An antibody Fv against a Rhodobacterales phasin

A tyrosine sits amid a helical face of this phasin protein from Rhodobacterales, with an arginine beside it, a glutamate a little further on, and alanine-rich hydrophobic surface nearby. The binder was an antibody Fv, its heavy chain (HC) and light chain (LC) each numbered sequentially. Every structure and effect on binding here came from computation, not experiment.

Target sequence: MSDLELFTKAMHGAAELVDRYGEEFLPAFIAMEEQVRIAQQQSTAMSRALATAKEMAAKSRRSKSYQR

Starting Fv: VH: QVQLQESGPGLVKPSETLSLTCTVSGGSISSDTDAWGWIRQPPGKGLEWIGSIFSWGFTRYNPSLKSRVTISVDTSKNQFSLKMNSMTAADTAVYYCAREGELKDKSSGKYVDMAFDYWGQGTLVTVSS VL: QSALTQPPSVSGAPGQRVAISCTGSSANIGAGKDVHWYQQLPRTAPKLLIYGGSNRPSGVPDRFSGSQSGTSASLVITGLQPEDEADYFCQSYDPSLSALVFGTGTKVTVL

Predicted starting complex, target first:
Amino acid sequence: MSDLELFTKAMHGAAELVDRYGEEFLPAFIAMEEQVRIAQQQSTAMSRALATAKEMAAKSRRSKSYQR
Amino acid sequence: QVQLQESGPGLVKPSETLSLTCTVSGGSISSDTDAWGWIRQPPGKGLEWIGSIFSWGFTRYNPSLKSRVTISVDTSKNQFSLKMNSMTAADTAVYYCAREGELKDKSSGKYVDMAFDYWGQGTLVTVSS
Amino acid sequence: QSALTQPPSVSGAPGQRVAISCTGSSANIGAGKDVHWYQQLPRTAPKLLIYGGSNRPSGVPDRFSGSQSGTSASLVITGLQPEDEADYFCQSYDPSLSALVFGTGTKVTVL
Repeated sequence: MSDLELFTKAMHGAAELVDRYGEEFLPAFIAMEEQVRIAQQQSTAMSRALATAKEMAAKSRRSKSYQR
Repeated sequence: QVQLQESGPGLVKPSETLSLTCTVSGGSISSDTDAWGWIRQPPGKGLEWIGSIFSWGFTRYNPSLKSRVTISVDTSKNQFSLKMNSMTAADTAVYYCAREGELKDKSSGKYVDMAFDYWGQGTLVTVSS
Repeated sequence: QSALTQPPSVSGAPGQRVAISCTGSSANIGAGKDVHWYQQLPRTAPKLLIYGGSNRPSGVPDRFSGSQSGTSASLVITGLQPEDEADYFCQSYDPSLSALVFGTGTKVTVL
């Protein structure tokens, strides 16, 4: 199970605890909500970095080609 | 028919760390809304909650013990554990693991505060030089 | 300084009624937190006896009953039996302490 899947499950569990037992579990929900946000950001980071590198390489090749 | 069983050393030297494990059978730790707790009882005295953990890692600790207690869970082994640092003679007690389970009021069907509905048999931990 | 206070002991003859008080405060029972009761027979682990103030788990005889009101709770045993000789603990949650709290415990003696 990925970190995103684990923390999403935990966030849903914490939400049920808040609904059933009240604000004493709200810190747990907030903490898991933040972990989900971090995991979501990390799950797309590789794709974003690779896309950036591909665009930079394409720009460099065009610049060198144009100077000739 | 959930069953809990404590395991670990019965004798700990002063200043050393207690390490106990609770093995759960007849049920699974993987529920998101049950908690798994440690409670202790000095000989001839009352019960003291140490802390509880959910399967997803969220812990609640008795503030009086929090600085020296760590509770962890390993869902793949269906176990949860207690570590307590800096043991002294005052920490001599029977240590219980227990499930902090969800329960409903029979007449209204509404959830009530969680209770310790299954307990291990307990293990005596003596702190002695 | 216990958050939940119980009498140290109560006694009764077989067949009689005994009651055990659990006195809390506005910070716990009075804040709407449920009281649970545990029976601890000699040299055994505690066992859940009453939960949510008044509910009996399966297998607990109906001579055990509980109630809670205001800042306190009560466990009543009617038709007292020799096997009821045990320690009894109430338990609740105290938001002001951020802690689960057990009562001081009551030894029931059957005469």

Each variant was compared with the template, the best design up to that point.

The first substitution was HC F58W in CDR-H2, where the phenylalanine lay against target A28. The variant was predicted to engage the target more tightly and became the template. The tryptophan covered target P27, A28 and A31, and HC Y111 gained a hydrogen bond to target R20. Such small side chains probably left room for a broad indole.

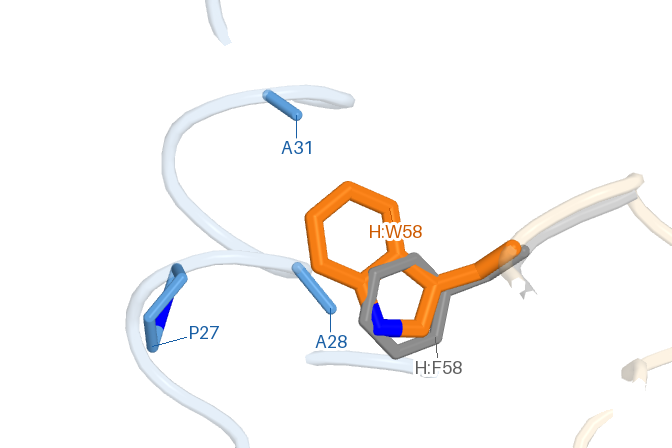
HC F58W beside target P27, A28 and A31, with the old side chain gray, the new one orange and target residues blue. Dashes in these pictures mark polar contacts in a single prediction; the description keeps to bonds found in a majority of the models.

HC Y111N changed the CDR-H3 tyrosine that both lay along target R20 and hydrogen-bonded to it. Predicted binding was sharply reduced. No reliable pose emerged, but asparagine presumably lacked the reach and flat surface to support an arginine.

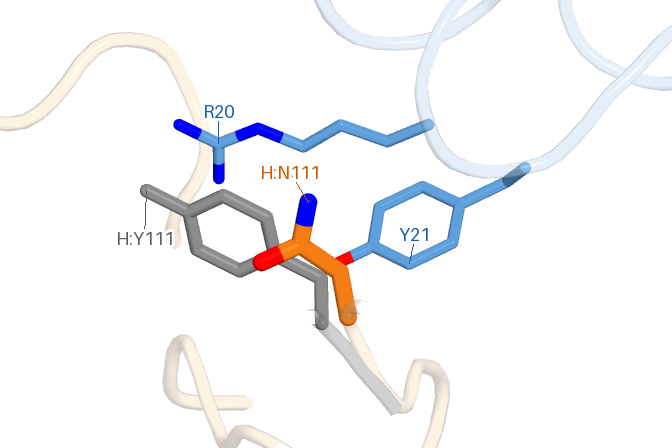
HC Y111N with target R20 and Y21.

LC K33G removed the CDR-L1 lysine that formed a salt bridge with target E24. Computed affinity fell steeply, and the Fv could not be placed with confidence. E24 may have needed a positive partner, though glycine could also have loosened the loop.

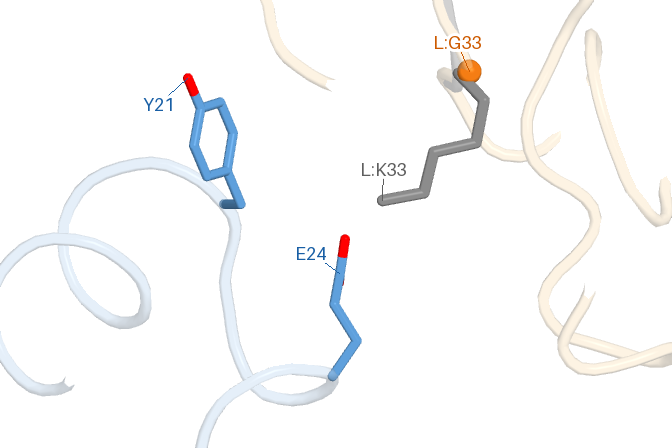
LC K33G overlaid on the template pose, with target Y21 and E24.

HC Y111F took just the hydroxyl from the tyrosine at target R20. This left predicted affinity essentially unaltered, and the template stood. The phenylalanine still rested on R20 without the hydrogen bond, suggesting that the ring was what counted.

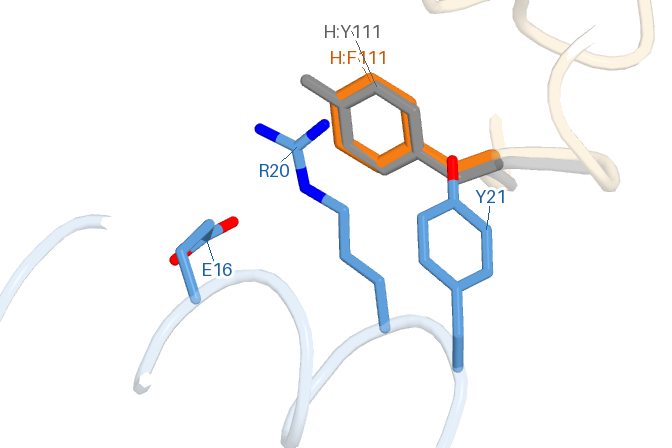
HC Y111F with target E16, R20 and Y21.

HC D32T replaced a CDR-H1 aspartate that touched target K9 and paired with its charge. It produced a large gain in modelled binding and was carried forward. The threonine still touched K9, but the salt bridge was gone, so the contacts did not explain the gain. Perhaps the aspartate cost more to desolvate than the ion pair repaid.

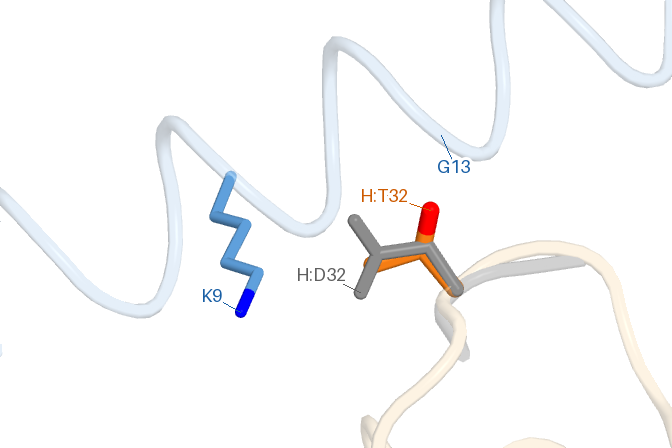
HC D32T with target K9 and G13.

HC W58F restored phenylalanine where tryptophan covered target P27, A28 and A31. This variant was predicted to hold the target far less tightly. The smaller ring met F25 and A28, while target R20 lost its contact with HC T33 and its hydrogen bond from HC Y111. The indole apparently helped seat neighboring loops too.

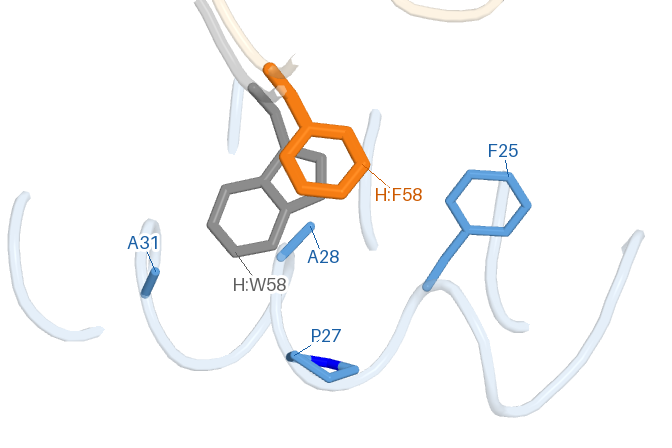
HC W58F with target F25, P27, A28 and A31.

One variant combined HC T33V, HC Y111W, LC K33G and LC Y93L. In the template, HC T33 touched target E16, L17 and R20, HC Y111 held R20, and both LC residues met E24. Expected binding was greatly reduced, and no dependable pose remained. LC K33G had been damaging alone and might have sufficed, so the others could not be judged.

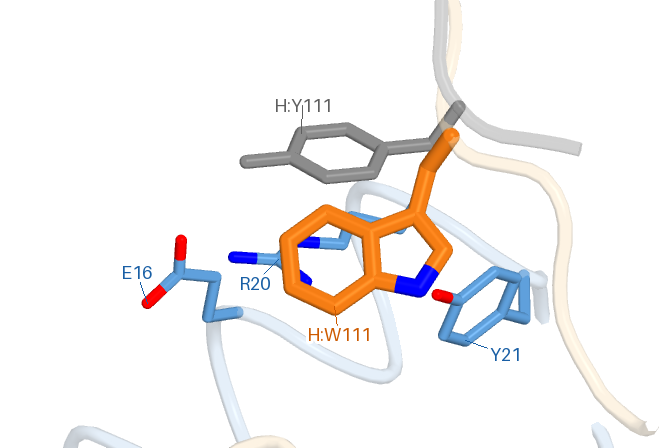
HC Y111W, with the variant overlaid on the template pose, near target E16, R20 and Y21.

Another combined HC T32S, T33S, W58F and M114L, at positions touching, respectively, target K9, the E16/L17/R20 patch, the P27/A28/A31 patch and Y21. Modelled affinity dropped a long way, with no trustworthy placement of the Fv. HC W58F was a plausible culprit given its earlier result, but trimming the threonines or exchanging the methionine may also have contributed.

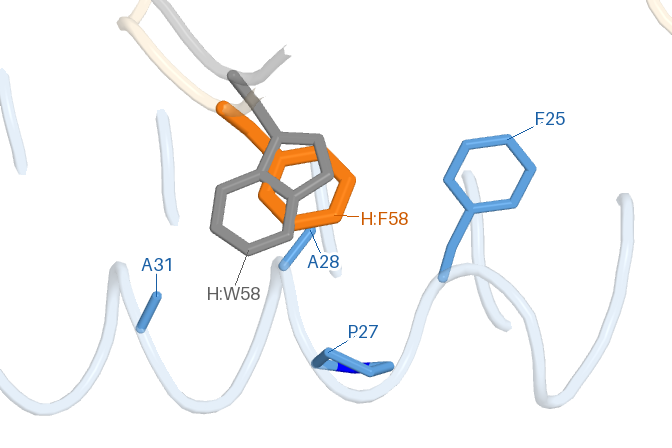
HC W58F, one of the combined substitutions, with target F25, P27, A28 and A31.

HC V112I enlarged a CDR-H3 valine that only grazed target Y21. The substitution cut predicted affinity severely. Isoleucine still only brushed Y21, but its surroundings shifted: HC Y111 and D113 now leaned on Y21, and HC W56 reached target L17. Lost were the HC Y111 hydrogen bond to R20, the HC M114 contact with Y21 and the LC Y93 contact with E24. The extra bulk probably reseated the loop unfavorably.

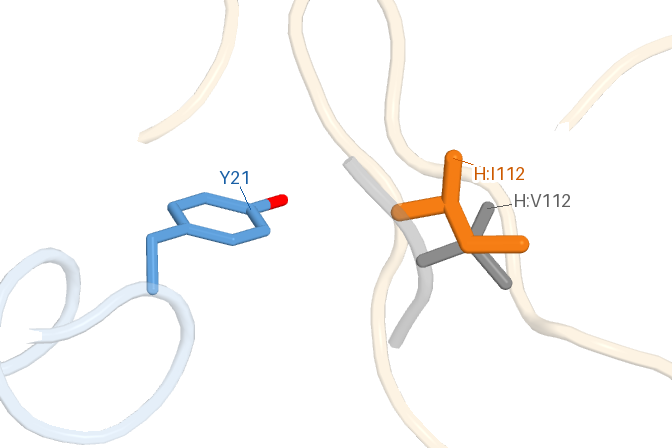
HC V112I with target Y21.

HC D34E, HC S55P, HC E102D and LC Y93R came together. HC D34 and S55 had no persistent target contact, HC E102 formed a salt bridge with target R20, and LC Y93 in CDR-L3 lay against E24. The set produced a gain in computed binding and became the template.

HC E34 and P55 still made no lasting contact, and HC D102 kept the salt bridge. LC R93 hydrogen-bonded to the backbone of target Y21 and paired with E24, which LC K33 released. LC P95 and S98 also closed on E24, the serine by a hydrogen bond, while HC W56 gained target L17 and HC W58 lost A31. The arginine, offering both charge and hydrogen-bond donors, was an appealing explanation, but no variant isolated it.

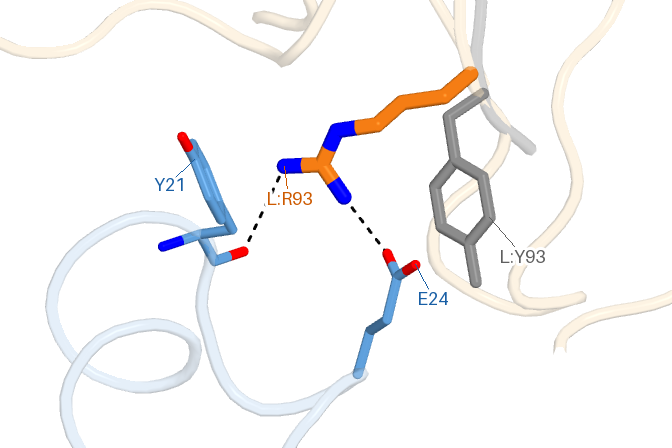
LC Y93R with target Y21 and E24.

LC P95G removed the CDR-L3 proline resting on target E24. The variant was predicted to bind about as tightly as the template, which was retained. Glycine scarcely reached E24 and the LC S98 hydrogen bond disappeared, while HC W58 regained target A31, possibly in compensation.

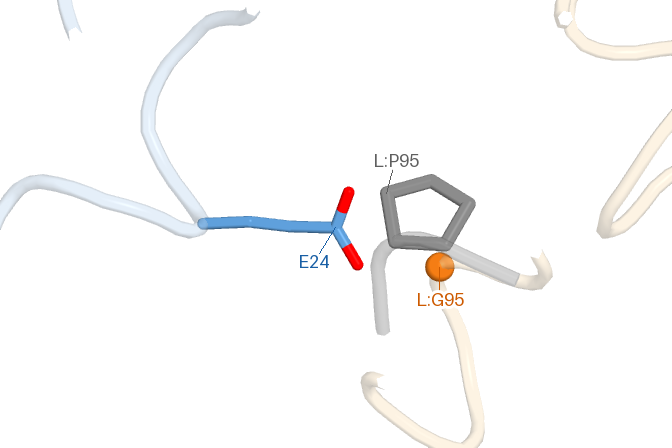
LC P95G with target E24.

HC W replaced Y at position 111 on its own (HC Y111W), where the tyrosine lay along target R20 and hydrogen-bonded to it. Predicted binding was maintained, and the tyrosine stayed in the template. Tryptophan packed against R20 without the hydrogen bond. Taken with phenylalanine and asparagine, this pointed to a need for an aromatic face.

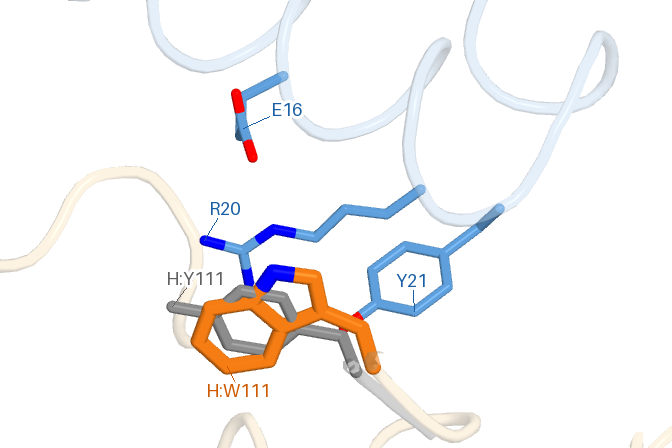
HC Y111W with target E16, R20 and Y21.

LC P95S put a small polar residue in place of the proline against target E24. Computed affinity was preserved, and the template was unchanged. Serine made no lasting contact; again the LC S98 hydrogen bond went and HC W58 recovered target A31. Neither the proline nor that bond seemed essential.

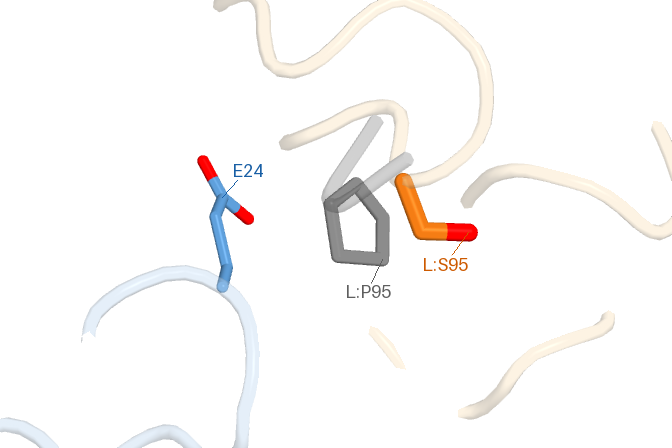
LC P95S with target E24.

HC F54L changed the CDR-H2 ring lying on target L17 and F25. It did not appreciably alter predicted affinity and was not adopted. Leucine kept only L17, but HC M114 picked up F25, HC T33 reached G13 and LC R93 settled against Y21. HC W56 left L17, and LC P95 and S98 lost their contact and hydrogen bond with E24. Repacking apparently balanced the losses.

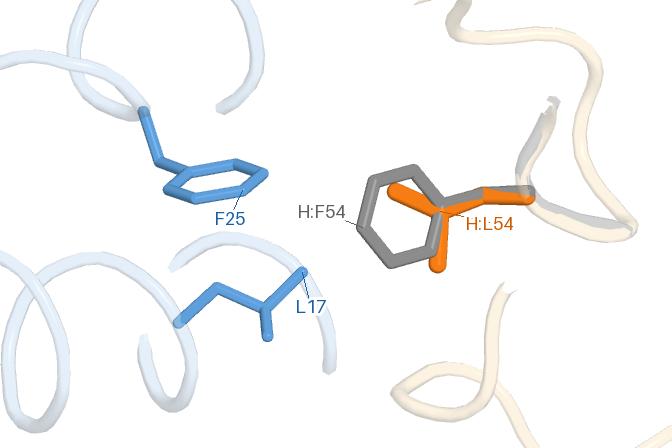
HC F54L with target L17 and F25.

HC T33P, HC R60N, HC D113Y and LC P95R were introduced together. The threonine had touched target E16, L17 and R20, the arginine lay on F25, the aspartate skimmed Y21 and the proline met E24. They produced a large loss in modelled binding and left no credible pose. Proline might have distorted CDR-H1, or the bulkier residues might have crowded the site, but the blame could not be assigned.

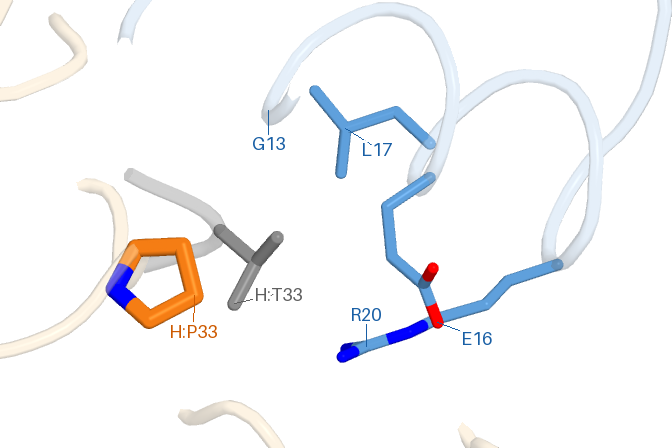
HC T33P, with the variant overlaid on the template pose, near target G13, E16, L17 and R20.

HC D102G removed the CDR-H3 aspartate paired with target R20. The variant was predicted to engage the target about as tightly, so the template held. Glycine lost the salt bridge and only brushed Y21, implying that this ion pair added little on balance.

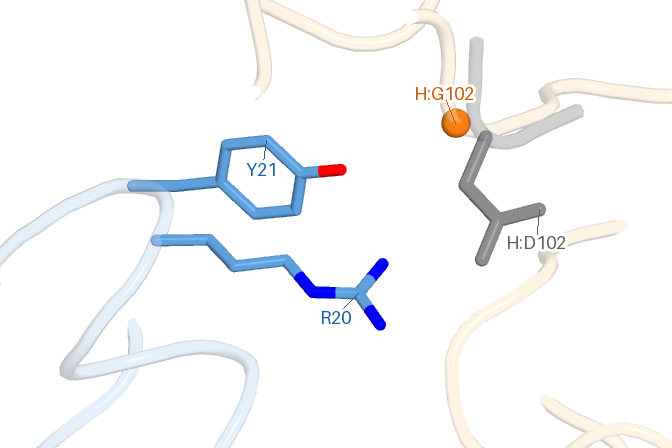
HC D102G with target R20 and Y21.

The best design carried HC D32T, D34E, S55P, F58W and E102D with LC Y93R. It had a confidently modelled interface and was predicted to bind far better than the starting Fv.

Final Fv: VH: QVQLQESGPGLVKPSETLSLTCTVSGGSISSTTEAWGWIRQPPGKGLEWIGSIFPWGWTRYNPSLKSRVTISVDTSKNQFSLKMNSMTAADTAVYYCAREGDLKDKSSGKYVDMAFDYWGQGTLVTVSS VL: QSALTQPPSVSGAPGQRVAISCTGSSANIGAGKDVHWYQQLPRTAPKLLIYGGSNRPSGVPDRFSGSQSGTSASLVITGLQPEDEADYFCQSRDPSLSALVFGTGTKVTVL

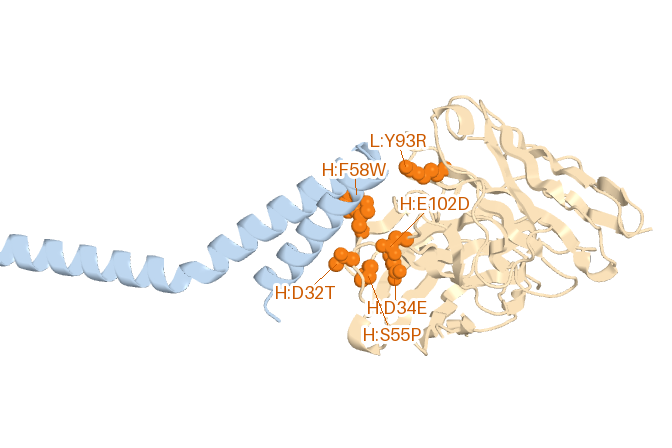
The final complex, with the target pale blue, the binder pale orange and side chains that differ from the start as orange spheres.

The predictions favored broad hydrophobic cover from CDR-H2: tryptophan at HC 58 over target P27 and A28, alongside HC W56 across A10, A14, L17, A28 and M32, though the latter was never varied. At HC 54, phenylalanine or leucine served against L17. Target R20 called for an aromatic ring at HC 111, with the hydroxyl and the HC 102 acid each dispensable. Target E24 appeared to want a positive partner, first LC K33 and later LC R93, while LC 95 tolerated small replacements. Near target K9, threonine was preferred to aspartate at HC 32. HC T33 and M114, against L17 and Y21 respectively, were changed only in combinations, so their needs stayed uncertain. The changes to avoid were shrinking HC 58, putting a short polar residue at HC 111, enlarging HC V112 beside Y21, and leaving E24 without a countercharge.